# Reading a nanobody interface on a DUF4176 protein

A tyrosine on a strand of the target sits at the heart of this site, with acidic loops nearby. The target is a DUF4176 domain-containing protein from Bacilli, and the binder is a nanobody of 126 residues. All structures and outcomes here come from a prediction model rather than measurement, so real binding may differ.

Target sequence: MEDRVLPLGTIVLLKDGDGSRLMIVSRASIVEDRKKEVFYDYGAVLIPQGMLSPEAVYFFNKENVETVLFEGFKSEEEEAFAEQYDEMVSQTKVPKGSV

Starting nanobody: DVQLVESGGGLVQAGGSLRVSCAASGRTSSIDTMGWFRQAPGKEREFVAAIKLITGRTYYADSVKGRFTISRDSAKNTVYLQMNSLKPEDTAVYYCAAIRFRAAGADVSEDGYDYWGQGTQVTVSS

Co-folded model of the target and the binder:
Amino acid sequence: MEDRVLPLGTIVLLKDGDGSRLMIVSRASIVEDRKKEVFYDYGAVLIPQGMLSPEAVYFFNKENVETVLFEGFKSEEEEAFAEQYDEMVSQTKVPKGSV
Amino acid sequence: DVQLVESGGGLVQAGGSLRVSCAASGRTSSIDTMGWFRQAPGKEREFVAAIKLITGRTYYADSVKGRFTISRDSAKNTVYLQMNSLKPEDTAVYYCAAIRFRAAGADVSEDGYDYWGQGTQVTVSS
């Protein structure tokens, strides 16, 4: 099975996490991490709390996901985005962040 | 960015209690976790306690479980460490530290902490 980017609204558990449930709200986000611009595959918020402030977002990559508890909505537009995602991010000059 | 300022350190007799505080200022909405480390003379800095600011989940080193309690003020960016049944071995400089939201990371390893205070001395006399 392809390691496709997950849709928005997907709920996951992370490897080495504390069991908190996280809902994906962004993909390919550019953020400042340790004074460098990097990108992450996903940004997510705690469930049930949500985005309590604009900065209350956890960032991680496809390889950090342990379990998918709920898969988000898949429109035709989402499927097209997911098909092109790996190529799109491979062309960026922004380095990938690491957890 | 974020500044952390500890207060409340001092001299206390063995068996006594002391409460230290850490006030965060600056971009405090970016902080996921606040915690405490301590360093005795000639020893490595060690984890004491941490609290996840949104969920309230707490973590304690085995050496302080049952004696120390970490808590936070619900309206702001201050955490407290209530230290009861103090022993001479608890003598150390106590550092406040914080982890910002950015990536899932370890809550008990000092390598995961982005911001550090200057420390407050706690001395427990026998």

Numbering is sequential along each chain, not an antibody scheme. That central tyrosine is target Tyr58, which meets binder Asp32 and Phe101. Every mutation is made in the binder, and each round is compared with the reference, meaning the best design so far.

## Round 1

Q: A colleague and I disagree about phenylalanine 101 to asparagine. Would it bind more poorly or more strongly?

A: More poorly, the model predicts. Phe101, in CDR3, lies against target Glu55, Ala56 and Tyr58. With asparagine, no reliable binding arrangement emerges, probably because a small polar side chain cannot replace the ring's broad nonpolar surface.

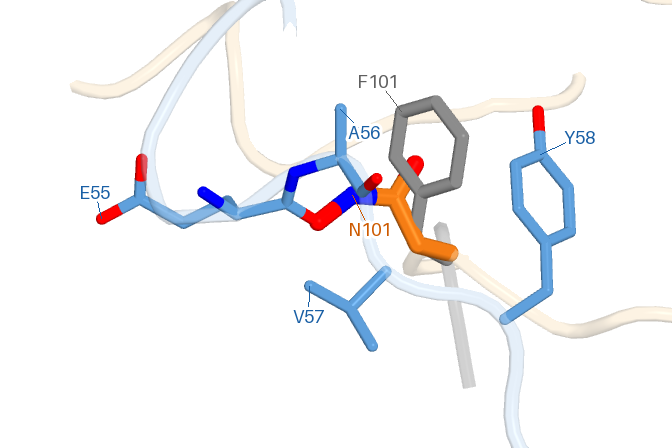
Phenylalanine 101 to asparagine beside Glu55, Ala56 and Tyr58, with the old side chain gray, the new one orange and target residues blue. Throughout, dashed lines are the polar contacts of just the one model drawn; only those that persist from model to model count as bonds in the text.

## Round 2

Q: Suppose we swap arginine 100 to lysine, phenylalanine 101 to tyrosine and alanine 104 to serine. Is that an upgrade?

A: No, a predicted downgrade. Tyr101 keeps the ring's packing partners, and positions 100 and 104 make little contact before or after. Binder Ser29, however, loses its hydrogen bonds to target Ser53 and Glu55. No single mutation can be blamed.

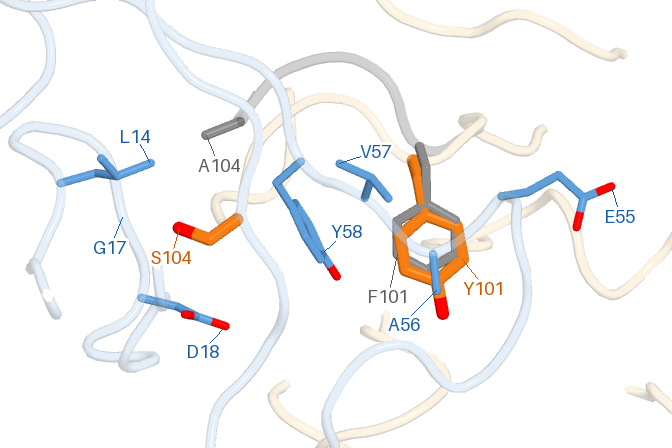
Phenylalanine 101 to tyrosine and alanine 104 to serine, with target Leu14, Asp18, Glu55 and Tyr58.

## Round 3

Q: What is your call on tyrosine 59 to glutamate: keep, cut or indifferent?

A: Cut; predicted binding worsens greatly. Tyr59, in CDR2, hydrogen-bonds to target Asp18, whereas the variant cannot be placed with confidence. Glutamate likely brings a repelling negative charge toward that aspartate.

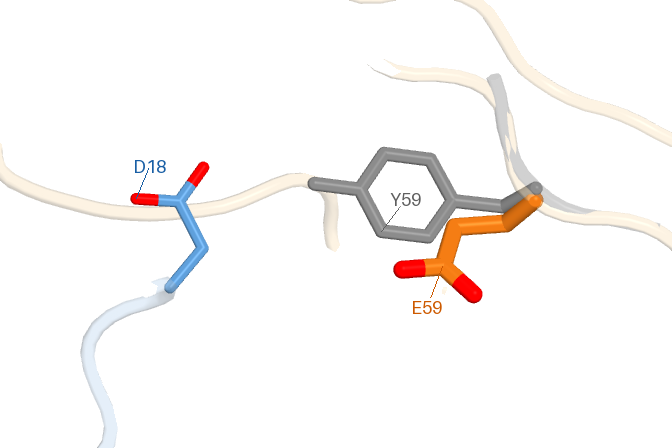
Tyrosine 59 to glutamate near target Asp18, with the variant laid onto the earlier design's pose.

## Round 4

Q: How would you summarise the effect of phenylalanine 101 to histidine?

A: Reduced binding is expected. The packing on target Glu55, Ala56 and Tyr58 gives way to an uncertain pose. Histidine is aromatic but smaller and more polar, so a ring alone seems insufficient.

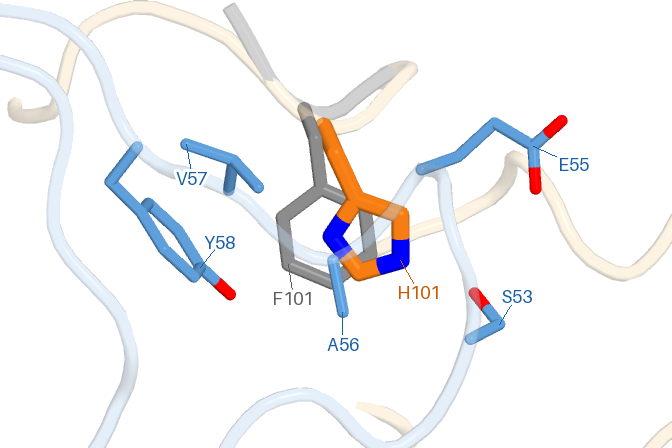
Phenylalanine 101 to histidine beside target Glu55, Ala56 and Tyr58.

## Round 5

Q: My colleague wonders about alanine 103 to arginine. Does it weaken or strengthen binding?

A: It is predicted to weaken it. Ala103 rests on target Val99. Arginine keeps that contact and adds a salt bridge to target Asp33, but also crowds positively charged target Arg34. Repulsion may outweigh the new bridge.

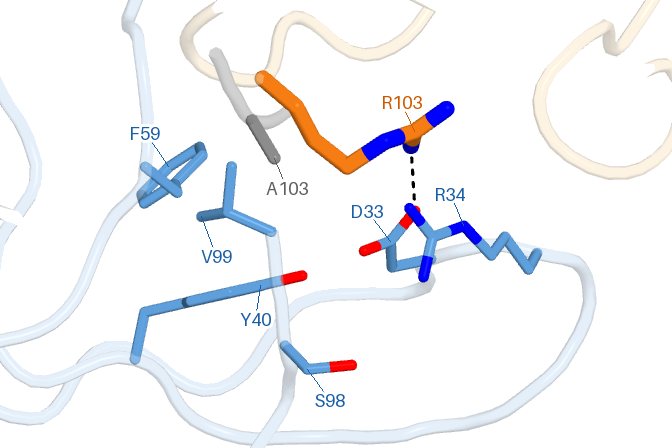
Alanine 103 to arginine among target Asp33, Arg34 and Val99.

## Round 6

Q: Would swapping arginine 57 to glycine and phenylalanine 101 to isoleucine be an upgrade?

A: No, a large downgrade in the model, with no dependable pose. Glycine removes the side chain that hydrogen-bonds and salt-bridges to target Asp18, while isoleucine removes the ring beside target Tyr58. Either loss could matter.

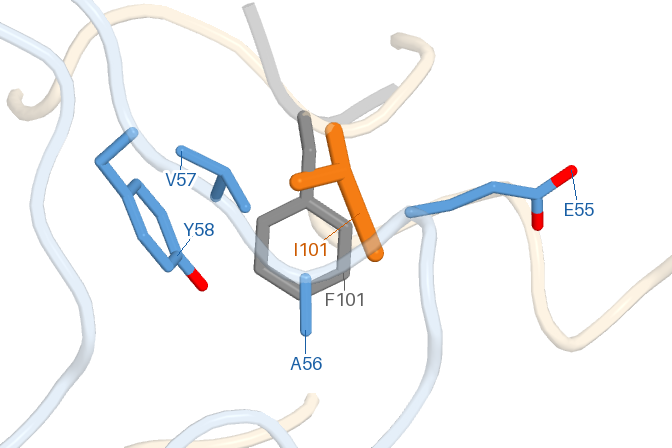
Phenylalanine 101 to isoleucine beside target Glu55, Ala56 and Tyr58.

## Round 7

Q: Keep, cut or indifferent on serine 30 to arginine, arginine 100 to glutamate and phenylalanine 101 to tyrosine?

A: Cut; computed binding worsens. Arg30 leans on target Glu55 as serine did, without forming a salt bridge, and Glu100 finds no lasting partner. Binder Lys52 gains a bridge to target Asp18, but contacts with target Ser53 and Leu46 disappear. Tyr101, again packing like phenylalanine, is shared with round 2 but remains only a suspect.

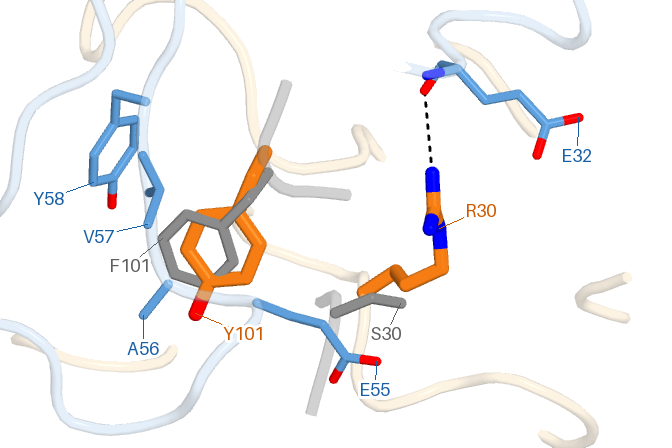
Phenylalanine 101 to tyrosine and serine 30 to arginine, with target Glu32, Glu55 and Tyr58.

## Round 8

Q: In brief, what follows from arginine 57 to lysine with alanine 103 to tyrosine?

A: Enhanced binding is predicted, and this becomes the reference. Lys57 keeps the hydrogen bond to the backbone of target Asp18, though packing replaces the salt bridge. Tyr103 sits on target Val99 as alanine did, perhaps covering more surface without arginine's charge. The credit belongs to the pair.

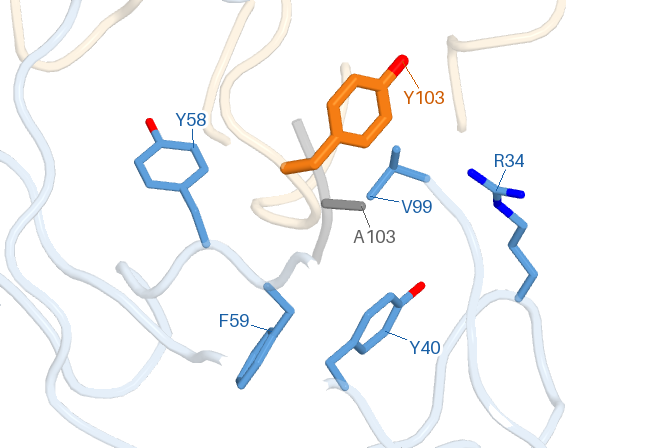
Alanine 103 to tyrosine among target Arg34, Phe59 and Val99.

## Round 9

Q: A colleague asks whether aspartate 107 to serine binds better or worse than the reference. Your opinion?

A: Neither; predicted binding is comparable, and the reference stays. This CDR3 position makes no persistent target contact with either side chain. Binder Arg102 stops packing on target Asp33, at little apparent cost.

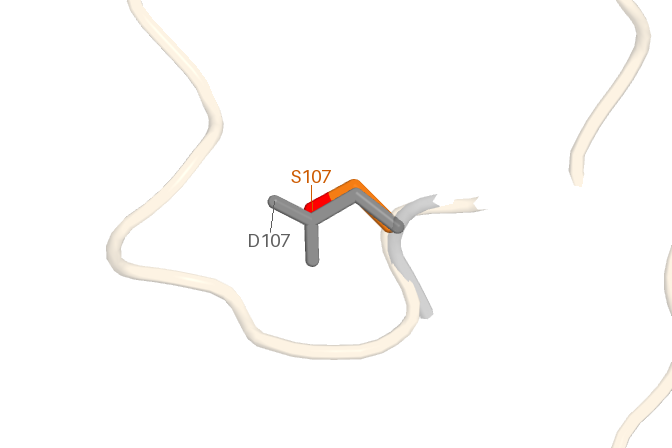
Aspartate 107 to serine, with no target residue close enough to draw.

## Round 10

Q: Suppose we try isoleucine 54 to phenylalanine, tyrosine 59 to proline and alanine 106 to valine. An upgrade?

A: No, the model expects a downgrade. Ile54 nestles against target Leu46, Gln49 and Leu52, while phenylalanine packs only on Leu52 and makes a backbone hydrogen bond to Gln49. Pro59 loses the hydrogen bond to target Asp18, and Val106 only brushes target Asp16. Poorer nonpolar fit is one possible cause, and proline distorting the backbone is another.

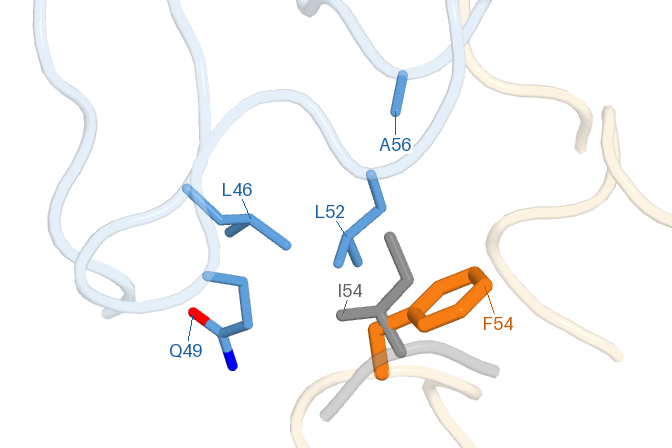
Isoleucine 54 to phenylalanine beside target Leu46, Gln49 and Leu52.

## Round 11

Q: What is your call on lysine 52 to asparagine with tyrosine 103 to lysine?

A: Cut; predicted binding falls sharply, and the pose becomes unreliable. Lys52 only grazes target Asp18, but its charge may still help. Lys103 replaces the ring on target Val99 with a positive charge, possibly meeting the same trouble as arginine in round 5.

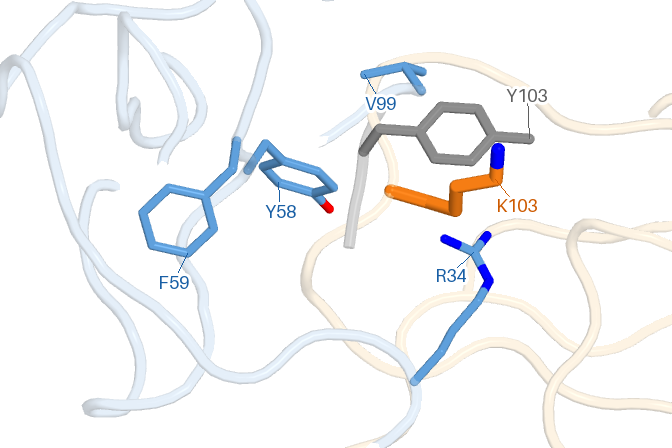
Tyrosine 103 to lysine near target Arg34, Phe59 and Val99.

## Round 12

Q: How would you sum up lysine 52 to asparagine, tyrosine 103 to lysine and alanine 104 to glycine?

A: Greatly reduced binding is predicted, again without a trustworthy pose. Glycine removes the methyl group that Ala104 now sets against target Leu22 and Tyr58. The other two mutations already fare badly together, so glycine's own effect is hidden.

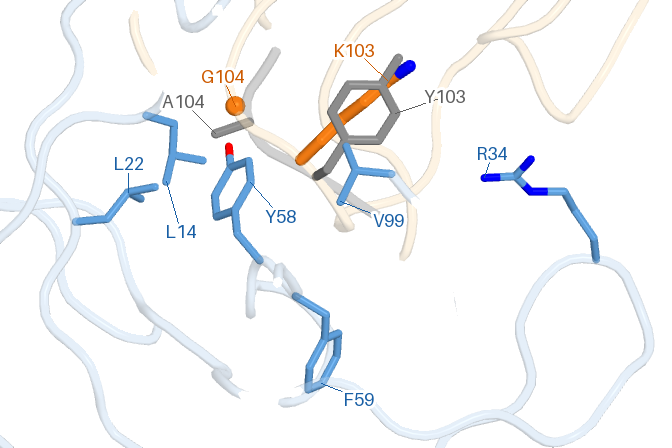
Tyrosine 103 to lysine and alanine 104 to glycine, with target Leu22, Arg34, Tyr58 and Val99.

## Round 13

Q: My colleague is weighing lysine 52 to tyrosine, phenylalanine 101 to valine and arginine 102 to tyrosine. Stronger or poorer binding?

A: Far poorer, by prediction, and no convincing complex forms. Arg102 normally lies against target Asp33 and pairs backbone to backbone with target Phe59. The variant removes positive charge near both target Asp18 and Asp33 and shrinks position 101, so the causes cannot be separated.

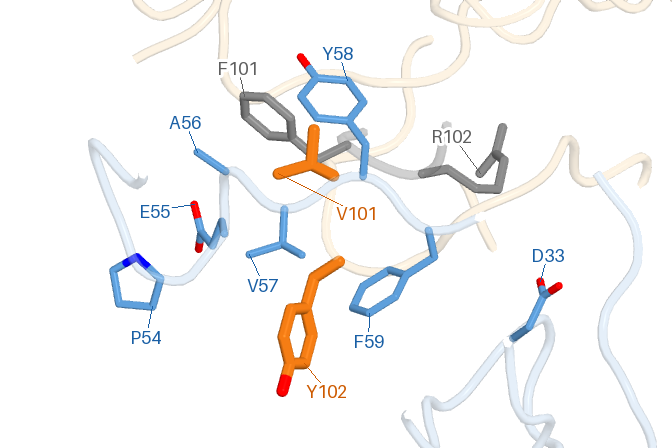
Phenylalanine 101 to valine and arginine 102 to tyrosine, with target Asp33, Glu55, Tyr58 and Phe59.

## Round 14

Q: Would alanine 106 to lysine be an upgrade?

A: Yes, a predicted upgrade, and it joins the reference. Alanine skims target Asp16 and Asp18, and lysine skims these and Gly17. No salt bridge appears, so the gain may reflect looser attraction to this acidic loop. It comes even though binder Tyr59 loses its hydrogen bond to Asp18.

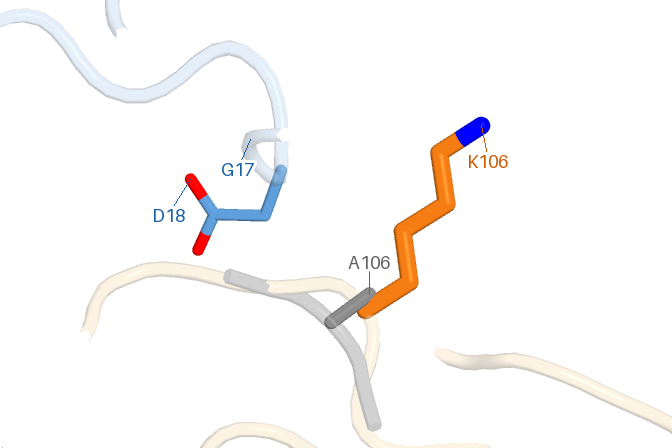
Alanine 106 to lysine near target Gly17 and Asp18.

## Round 15

Q: Keep, cut or indifferent on serine 109 to asparagine?

A: Cut; modelled binding worsens greatly. Neither side chain holds onto the target. Elsewhere, binder Tyr59 and Tyr103 gain hydrogen bonds, while packing on target Glu55, Leu46 and Leu14 is lost. A change in CDR3 shape is possible, but the contacts do not explain so large a drop.

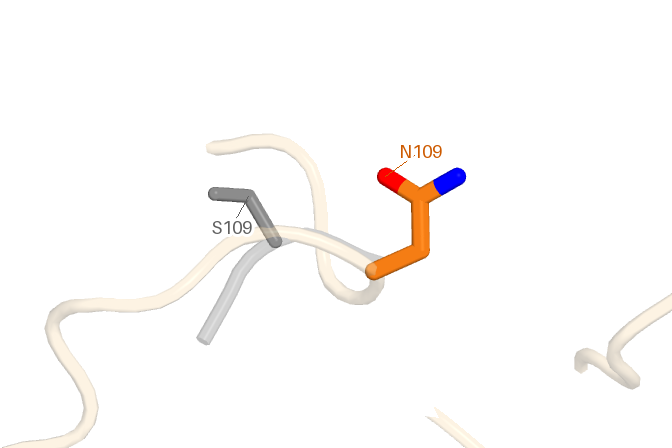
Serine 109 to asparagine, with no target residue close enough to draw.

## Round 16

Q: What is the binding consequence of aspartate 107 to serine with serine 109 to asparagine?

A: Much reduced binding is expected. Both positions stay clear of the target, yet binder Ala104 loses its backbone hydrogen bond to target Asp18, and packing on target Glu55 and Leu46 slips again. Round 15 shows that Asn109 alone suffices for a large predicted loss.

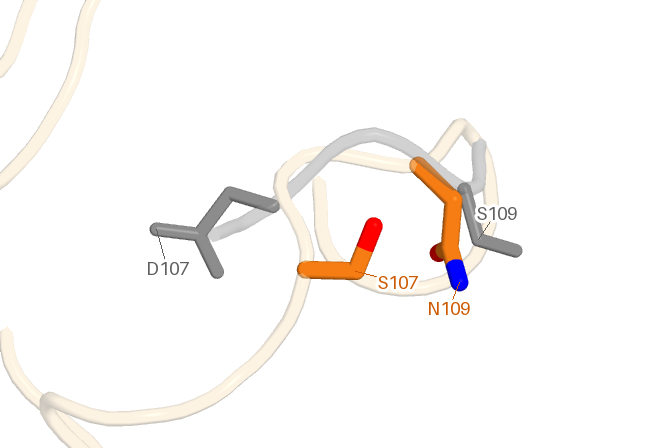
Aspartate 107 to serine and serine 109 to asparagine, with no target residue in drawing range.

## Round 17

Q: A colleague revisits aspartate 107 to serine on the current reference. Better, worse or comparable?

A: Worse, the model predicts. Position 107 still has no stable partner, but binder Ser29 loses its hydrogen bond to target Glu55, and binder Thr55 leaves target Leu46. The mutation was neutral before Lys106 arrived, so its effect seems to depend on its neighbours.

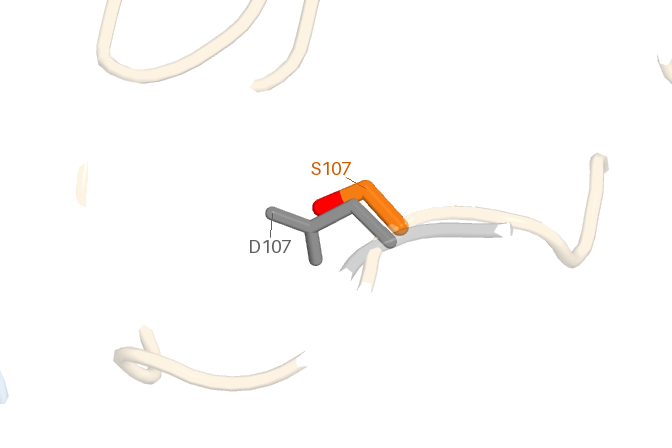
Aspartate 107 to serine, shown without target residues because none is near enough.

## Round 18

Q: Suppose we combine tyrosine 59 to asparagine, aspartate 107 to serine and glycine 112 to glutamate. Is that an upgrade?

A: Yes, a predicted upgrade, and all three enter the reference. Tyr59 was by now only grazing target Asp18, and none of the new side chains engages the target steadily. The contacts leave the gain unexplained. Since Ser107 alone does not help, the other mutations or the combination presumably do.

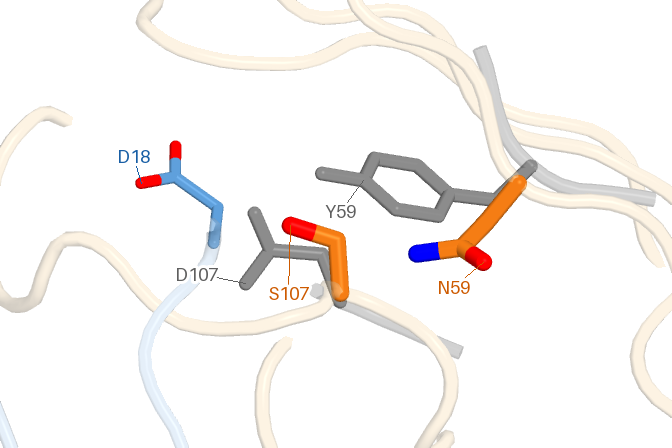
Tyrosine 59 to asparagine and aspartate 107 to serine, with target Asp18.

## Round 19

Q: What is your call on phenylalanine 101 to leucine with arginine 102 to histidine?

A: Cut; predicted binding worsens greatly. Leu101 keeps the same packing partners. His102 merely rests on target Phe59, losing arginine's backbone hydrogen bond there and its salt bridge to target Asp33. Binder Arg27 and Tyr103 also lose contacts. Position 102 looks the likelier cause, though it is not tested alone.

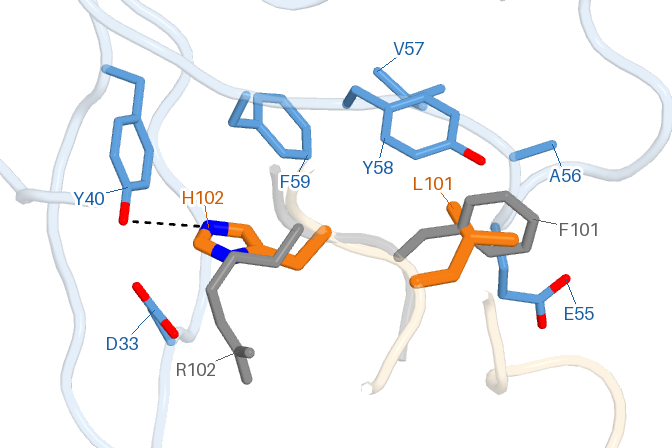
Arginine 102 to histidine and phenylalanine 101 to leucine, with target Asp33, Glu55, Tyr58 and Phe59.

## What this target wants

The best design comes from round 18 and carries Lys57, Asn59, Tyr103, Lys106, Ser107 and Glu112. It is predicted to bind far better than the start, with a confidently modelled interface.

Final nanobody: DVQLVESGGGLVQAGGSLRVSCAASGRTSSIDTMGWFRQAPGKEREFVAAIKLITGKTNYADSVKGRFTISRDSAKNTVYLQMNSLKPEDTAVYYCAAIRFRYAGKSVSEDEYDYWGQGTQVTVSS

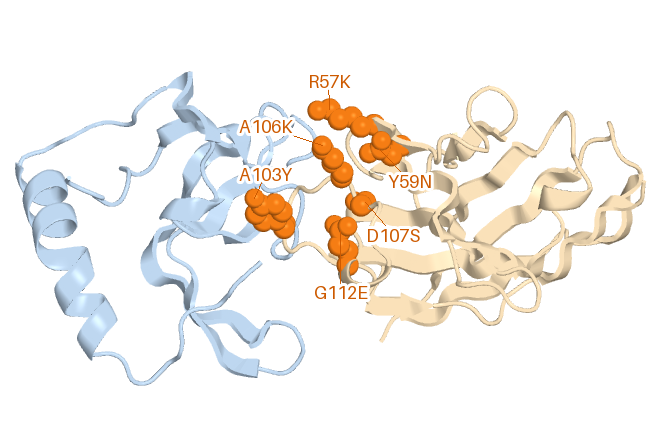
The final complex, with the target pale blue, the binder pale orange and side chains that differ from the start as orange spheres.

The predictions favor a nonpolar centre in CDR3. Phe101 covers target Glu55, Ala56 and Tyr58, and no variant replacing it improves. Tyr103 now reaches target Leu14, Phe60, Asn64 and Val99 and hydrogen-bonds to the backbone of Lys15. Small Ala104 fits against target Tyr58 and bonds to the backbone of Asp18. In CDR2, Ile54 and Thr55 cover the patch around target Leu46.

Around that centre, the predictions favor positive side chains facing the target's acids: Arg27 at Glu55, Arg102 at Asp33, and Lys52, Lys57 and Lys106 around the Asp18 loop. Binder Ser29 and Ser30 add hydrogen bonds to target Glu55, as binder Asp32 does to target Tyr58.

They argue against small or polar replacements at binder position 101, a negative charge at 59, a positive charge at 103 beside target Arg34, and asparagine at 109, even though that position has no steady hold on the target.